Student: The target is the thiamin/hydroxymethyl pyrimidine-binding YkoF putative domain-containing protein from Clostridia, possibly just one domain of it.

Target sequence: MPSCQFSLYPLGTGDLSPIIDKALEQLKDMGLQYEMGNMSTVFYGSSEEVFTALKRMYEAVSMHPVVMNFTVSNACPVAPKGKDKS

Starting nanobody, numbered sequentially: QVQLVESGGGLVQAGGSLRLSCAASGSISRFDTMGWYRQAPGKQREVVATSTSRGRLYYADSVKGRFTISRDNDKNTVDLQMNNLKPEDTADYYCRALNYDSYSGYTSYWGQGTQVTVSS

A model of the two together, with the target as the first chain:
């Protein structure tokens, strides 16, 4: 399953939390699994879902000057850490 | 304990319509996100449409304009109206309900699935 690691760097503002939260809302709206790390966030999905999410996150915060850096892999060795119950 | 009960799948001709229904039982809590996912043979499961408890909607590009999701938070139900169905919509459709926790975890529940087959 494809994975994506991204970092978001809002520029010229002291309060970054509201901007980052808008990006994370896009992952939640799509129901995607994600893990926040110290420097970046990793999320998982199909190729279509990953690139759709990246576009939506960028657009959701594009009223601010930002830098978004991302890496996409189809060879991730680590399974998502969420809990699925059935 | 939470159970999701799906209904409404079946065989339909291309251009036809189906309505999928899903009800969550065994919990009074409102879920952060409820939605529909699908899996075609030999493919990964993918999101079709979701609705958050605050009313935000998401649709996969392949179904926009053809599918409509609706949710009743009080009844814990989520329905998917599928119009203008195409053979490529053929898949097992799964209802999902999930809560994100305050960090990076989540808990989700899946229905057993309902098959939708669209013939040409």
């Amino acid at each position: 399953m494809p994975s994506c690691q991204f970092s978001l760097y809002p520029l010229g503002t002291g309060d970054l939390s509201p901007i980052i939260d808008k990006a994370l809302e896009q992952l939640k709206d799509m129901g995607l699994q994600y893990e926040m790390g110290n420097m970046s966030t990793v999320f998982y999905g199909s190729s279509e879902e990953v690139f759709t999410a990246l576009k939506r996150m960028y657009e959701a915060v594009s009223m601010h000057p930002v830098v978004m850096n991302f890496t996409v892999s189809n060879a991730c060795p680590v399974a998502p850490k969420g809990k699925d119950k059935s | 304990q939470v159970q999701l009960v799906e209904s409404g799948g079946g065989l339909v001709q291309a251009g036809g319509s189906l309505r999928l229904s899903c009800a969550a039982s065994g919990s009074i809590s409102r879920f952060d996100t409820m939605g529909w996912y699908r899996q075609a043979p030999g493919k990964q499961r993918e999101v079709v449409a979701t609705s958050t408890s605050r009313g935000r909607l998401y649709y996969a590009d392949s179904v926009k304009g053809r599918f409509t999701i609706s949710r009743d938070n009080d009844k814990n139900t989520v329905d998917l109206q599928m119009n203008n169905l195409k053979p490529e919509d053929t898949a097992d459709y799964y209802c999902r309900a999930l809560n994100y926790d305050s960090y990076s975890g989540y808990t989700s529940y899946w229905g057993q699935g309902t098959q939708v087959t669209v013939s040409s």

Tutor: Every structure here is modelled, and every gain, loss or tie in binding is computed rather than measured.

Student: The first variant makes R96→Y and T107→I in CDR3. R96 forms a salt bridge with target D84 and hydrogen-bonds to the target's G31 backbone, while T107 rests against target K85. Should I worry about binding?

Tutor: Yes, it is predicted to worsen, and the variant has no reliable pose. Tyrosine cannot replace arginine's positive charge beside D84, which may be the cost, though either edit could be responsible.

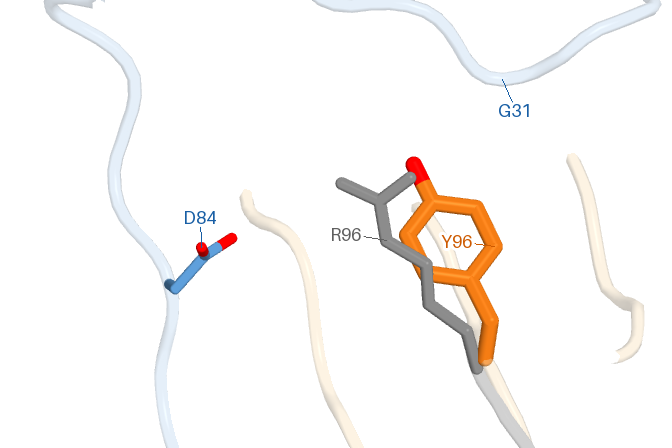
R96→Y laid onto the earlier pose near target G31 and D84, with the old side chain gray, the new one orange and target residues blue. Each close-up shows one of several predicted models, with close polar atoms joined by dashes; the description keeps to bonds found in a majority of the models.

Student: In CDR3, L98 grazes target G31 and Y109 lies against target K85. Is it correct that L98→F with Y109→N outperforms the parent sequence?

Tutor: Incorrect; it is predicted to underperform, with its placement uncertain. Phenylalanine may crowd the target's loop, or asparagine may offer too little surface to the lysine's long side chain.

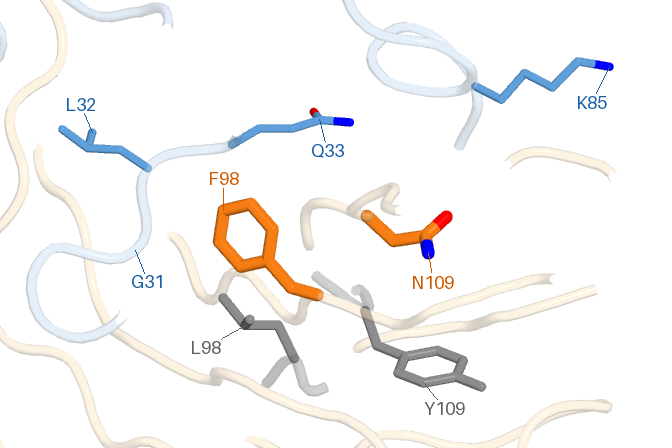
L98→F and Y109→N near target G31, L32, Q33 and K85.

Student: Binder R56, in CDR2, packs against target D29 and forms a salt bridge with it, but also sits near the target's own R56. Will R56→L, together with L98→T beside target G31, engage the target more strongly?

Tutor: No, less strongly, by prediction. No trustworthy pose emerges. Leucine removes a possible repulsion but offers only hydrocarbon to an acidic helix, and threonine shortens position 98. Either might hurt.

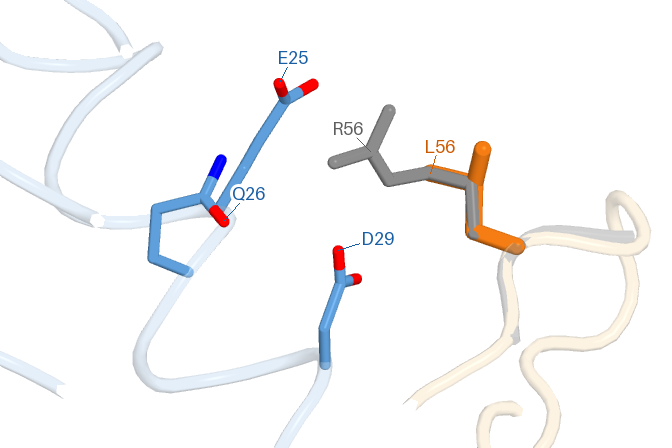
R56→L laid onto the earlier pose near target E25, Q26 and D29.

Student: Binder S108, in CDR3, hydrogen-bonds to target D84 and pairs its backbone with target K83 and K85. T107 touches that same K85. Do T107→A and S108→V push affinity up or down?

Tutor: Down, in the prediction, and the binding geometry is unresolved. Both edits remove a hydroxyl, and valine's branched side chain may fit poorly where the two backbones meet.

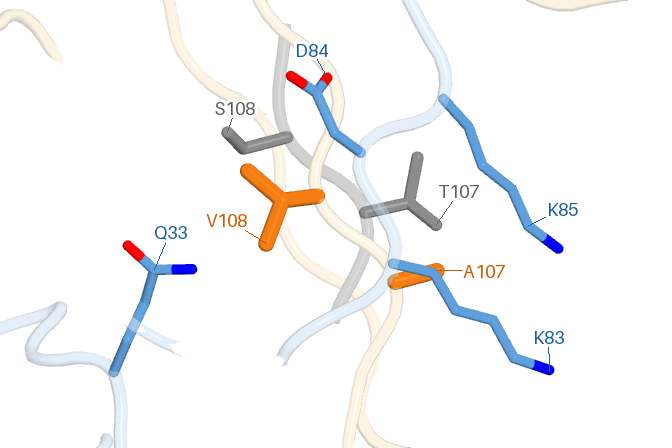
S108→V and T107→A near target Q33, K83, D84 and K85.

Student: Y58 in CDR2 lies against target M30, T52 and R56, and binder Y109 against target K85. Does binding survive Y58→D with Y109→R intact?

Tutor: No, it is expected to weaken, with no dependable pose to inspect. Aspartate gives up a broad aromatic surface, while arginine brings positive charge toward a lysine. Both are plausible costs.

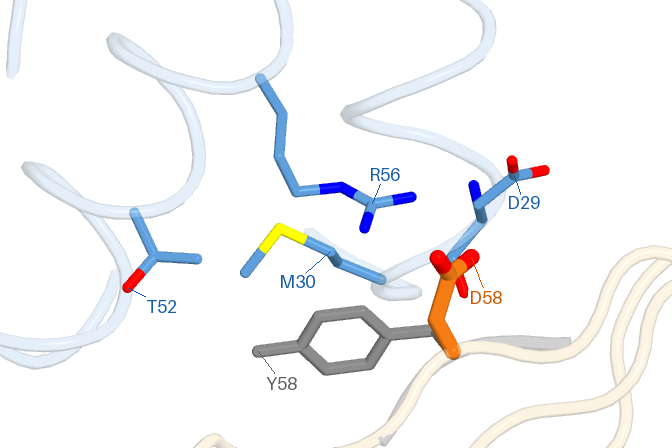
Y58→D laid onto the earlier pose near target D29, M30, T52 and R56.

Student: Next, R56→T replaces the arginine bridging to target D29, and D101→Y changes a CDR3 residue with no steady target contact. Where does this variant land relative to the parent sequence?

Tutor: On par, as modelled, so the parent sequence stays. T56 still packs against D29, and Y101 finds no lasting partner. The salt bridge seems dispensable here, perhaps because threonine stays polar and also removes the repulsion from the target's arginine.

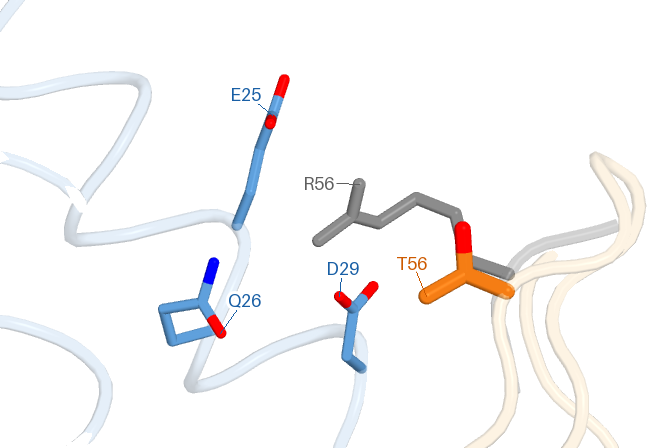
R56→T near target E25, Q26 and D29.

Student: I'm worried about L98→D and S108→T, since the leucine brushes target G31 and the serine bonds with target K83, D84 and K85. Should I be?

Tutor: Yes, predicted binding falls, and the pose is doubtful. Aspartate may leave a charge unpaired beside the target's backbone. Threonine keeps the hydroxyl but branches like valine, so position 108 may lack room, though neither substitution there appears alone.

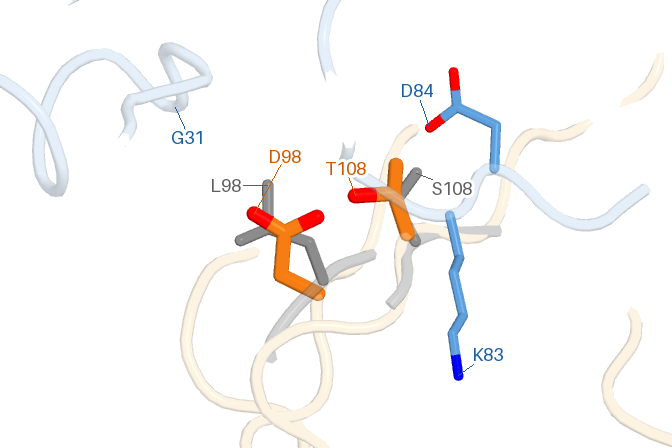
S108→T and L98→D laid onto the earlier pose near target G31, K83 and D84.

Student: In CDR3, Y100 packs against target K28 and Y34 and hydrogen-bonds to the target's L32 backbone. Y106 hydrogen-bonds to target Q33 and D84, touches Q33 and G82, and pairs backbones with K83. Is it correct that Y100→R with Y106→S beats the parent sequence?

Tutor: Incorrect; it is computed to do worse and finds no convincing placement. Two rings go at once, and R100 would bring positive charge near target K28, so I can't single out a cause.

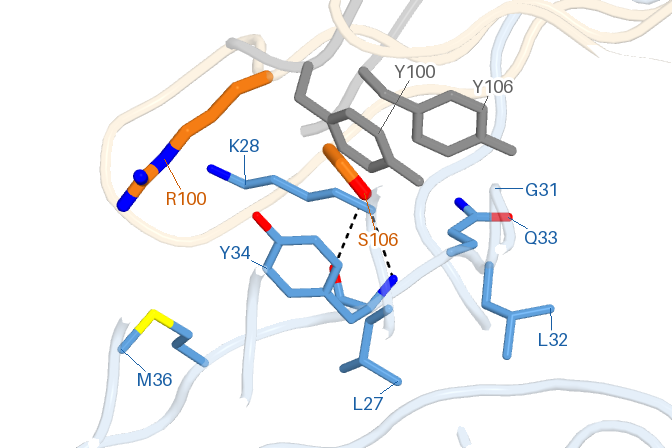
Y106→S and Y100→R near target L27, K28, G31, L32, Q33, Y34 and M36.

Student: Neither S102 nor G105 in CDR3 has a steady target contact. Will S102→G and G105→T let the binder engage more strongly?

Tutor: Yes, far more strongly in the prediction, and this becomes the parent sequence. T105 packs against target Q33 and hydrogen-bonds to the backbone of target Y34, both from its own backbone and through its hydroxyl. G102 just brushes target L24 and Y34. Binder Y103 now pairs backbones with target M36, and L98 settles against target G31, while Y106 lets go of target Q33 and G82.

CDR3 appears to line up along the edge of the target's strand. Threonine suits extended backbones and glycine eases tight turns, so the edits may cooperate.

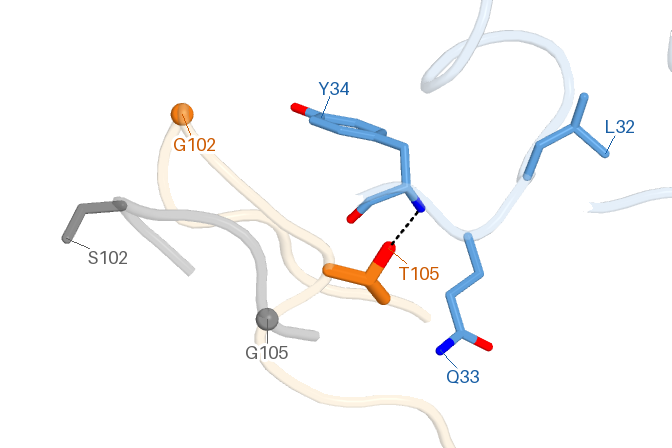
G105→T and S102→G near target L32, Q33 and Y34.

Student: Binder R56 now packs against and forms salt bridges with both target E25 and D29, and S104 in CDR3 touches target E35. Do R56→L and S104→K push affinity up or down?

Tutor: Far down, by prediction, with no credible pose. Lysine beside a glutamate looks attractive, but leucine abandons two salt bridges on the helix. Both variants with L56 lose, which makes it a suspect, although each carries another edit.

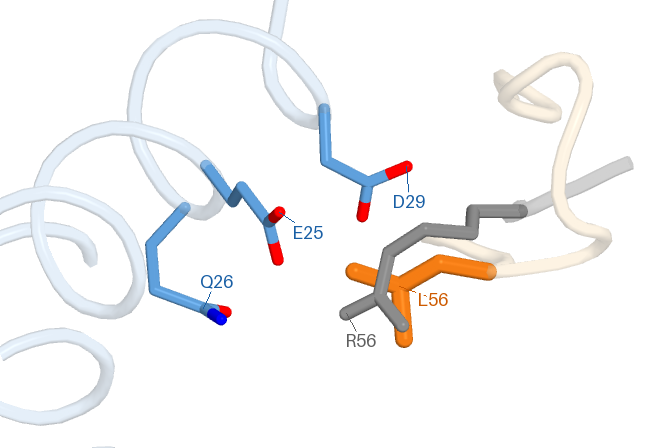
R56→L near target E25, Q26 and D29.

Student: Does binding survive L98→I and S104→G intact? The leucine sits against target G31 and the serine against target E35.

Tutor: No, modelled binding weakens. I98 keeps the G31 contact, but G104 merely grazes target Y34. Binder Y103 loses its packing on target M36, and T105 loses its Q33 packing and a hydrogen bond to the Y34 backbone. Binder Y58 gains contact with target D29, and Y106 with target Q33 and K83, apparently without making up for it. Glycine may loosen the stretch that follows the target's strand.

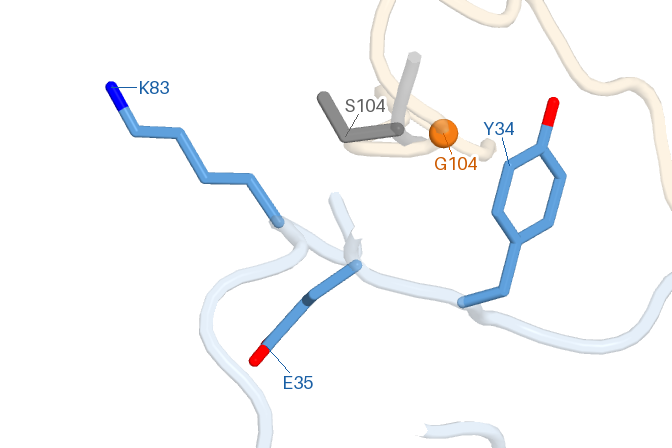
S104→G near target Y34, E35 and K83.

Student: F31 in CDR1 has no steady target contact, while binder S108 bonds with target K83, D84 and K85. Where does F31→Y with S108→G land relative to the parent sequence?

Tutor: Above it, in the prediction, so both edits carry forward. Neither new residue holds a steady contact, and binder R96 loses its hydrogen bond to target G31. The contacts don't explain the gain. Glycine might relax CDR3, and serine's bonds are evidently not essential in this design.

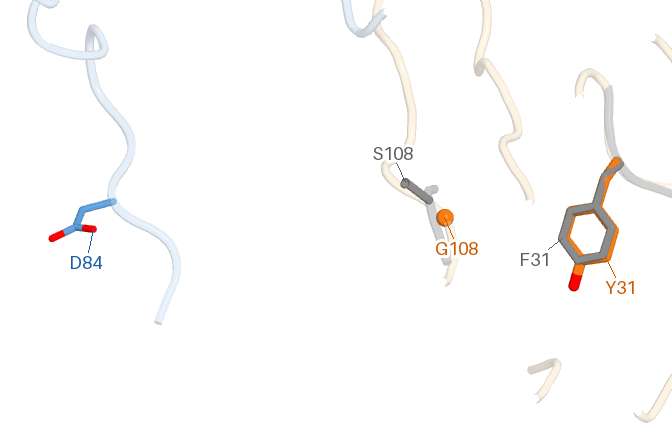
S108→G and F31→Y near target D84.

Student: Binder Y103 pairs backbones with target M36, and Y106 now has no steady partner. Should I worry that Y103→R with Y106→Q might wreck binding?

Tutor: No, the pair is predicted to enhance it and makes the new parent sequence. R103 keeps the backbone bond to M36, which needs no particular side chain, and Q106 has no lasting contact. Arginine might suit the nearby acidic surface, but no new salt bridge appears, so the reason stays open.

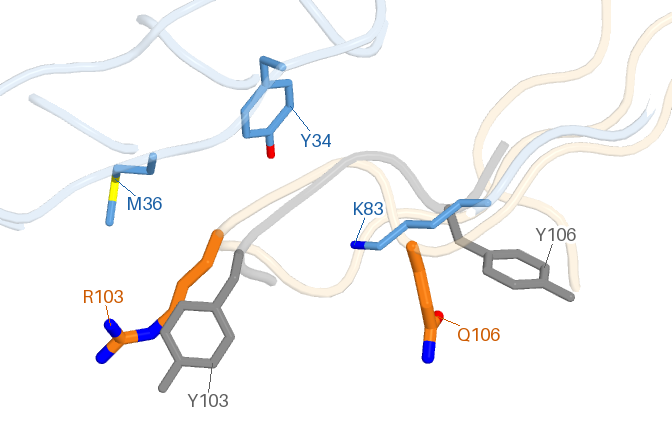
Y103→R and Y106→Q near target Y34, M36 and K83.

Student: Binder L98 rests on target G31, and T107 now only skims target K83. Is it correct that L98→I with T107→D outperforms the parent sequence?

Tutor: Incorrect; predicted performance is on par, and neither edit is kept. I98 still packs against G31, and D107 only skims K83. Isoleucine seems an adequate stand-in, which points toward S104→G as the cause of the earlier loss.

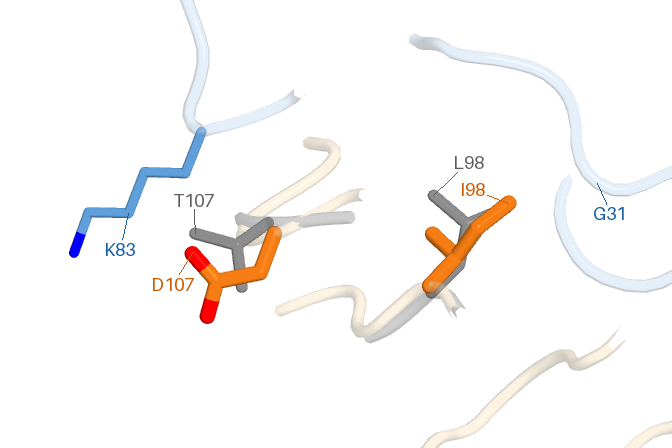
L98→I and T107→D near target G31 and K83.

Student: T33 in CDR1 hydrogen-bonds to the backbone of target K28. Will T33→V, along with T107→D beside target K83, strengthen engagement?

Tutor: No, it is expected to bind about as strongly, so the parent sequence stands. V33 has no hydroxyl and only brushes target K28 and G31, and binder T52 leaves target D29. Meanwhile D107 forms a salt bridge with target K85, binder G108 and W110 pair backbones with that lysine, and W110 touches target D84. Gains and losses may cancel, or these contacts may count for little.

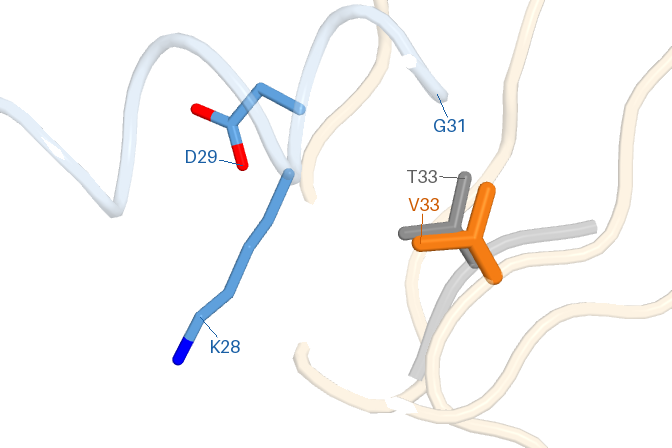
T33→V near target K28, D29 and G31.

Student: What about T33→V with L98→I, replacing the threonine bonded to target K28 and the leucine against target G31? Does affinity go up or down?

Tutor: Neither direction, the prediction suggests, so these edits are left out. V33 again grazes K28 and G31, and I98 packs against G31. Binder Q106 gains packing and a hydrogen bond with target Y34, while T105 loses its Q33 packing and backbone pairing with Y34, and binder R54 loses a salt bridge to target E25. Q106 may partly take over T105's hold on the strand.

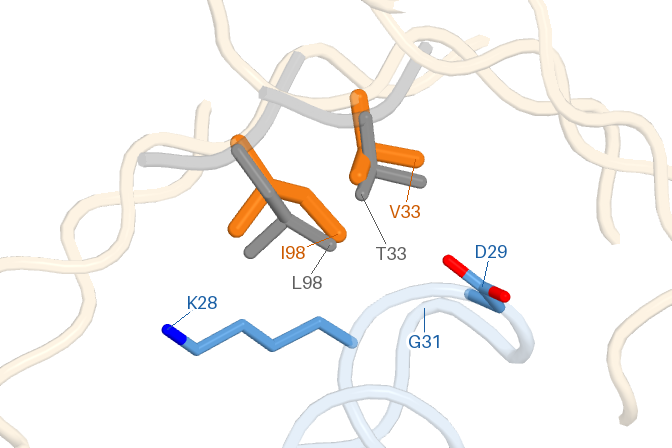
T33→V and L98→I near target K28, D29 and G31.

Student: Which design comes out best overall?

Tutor: The one carrying F31→Y, S102→G, Y103→R, G105→T, Y106→Q and S108→G. It is predicted to bind far better than the start, with moderate confidence in its interface.

Final sequence: QVQLVESGGGLVQAGGSLRLSCAASGSISRYDTMGWYRQAPGKQREVVATSTSRGRLYYADSVKGRFTISRDNDKNTVDLQMNNLKPEDTADYYCRALNYDGRSTQTGYWGQGTQVTVSS

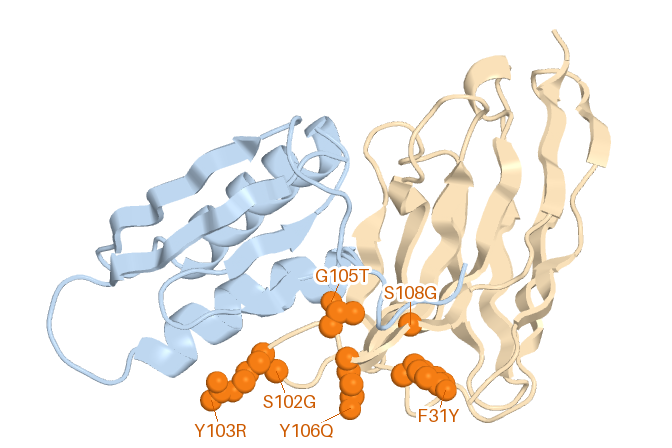
The final complex, with the target pale blue, the binder pale orange and side chains that differ from the start as orange spheres.

Student: So what does this target want from a binder?

Tutor: The predictions favor a CDR3 that runs along the target's strand from Q33 to M36, with glycine at binder position 102, a backbone bond from 103, serine at 104 and threonine at 105. Around the target's K28 to Y34 stretch, they favor keeping aromatic Y100 and leucine or isoleucine at 98. In CDR2, the best design sets R54 and R56 against the acidic helix bearing target E25 and D29, and Y58 against target M30.

Contacts with target K83 to K85 look negotiable, and glycine suits binder position 108. The predictions argue against leucine at 56, glycine or lysine at 104, branched residues at 108, aromatic or polar residues at 98, and replacing Y58 or Y100 with charged ones. Since every edit comes paired with another, each of these preferences is an inference.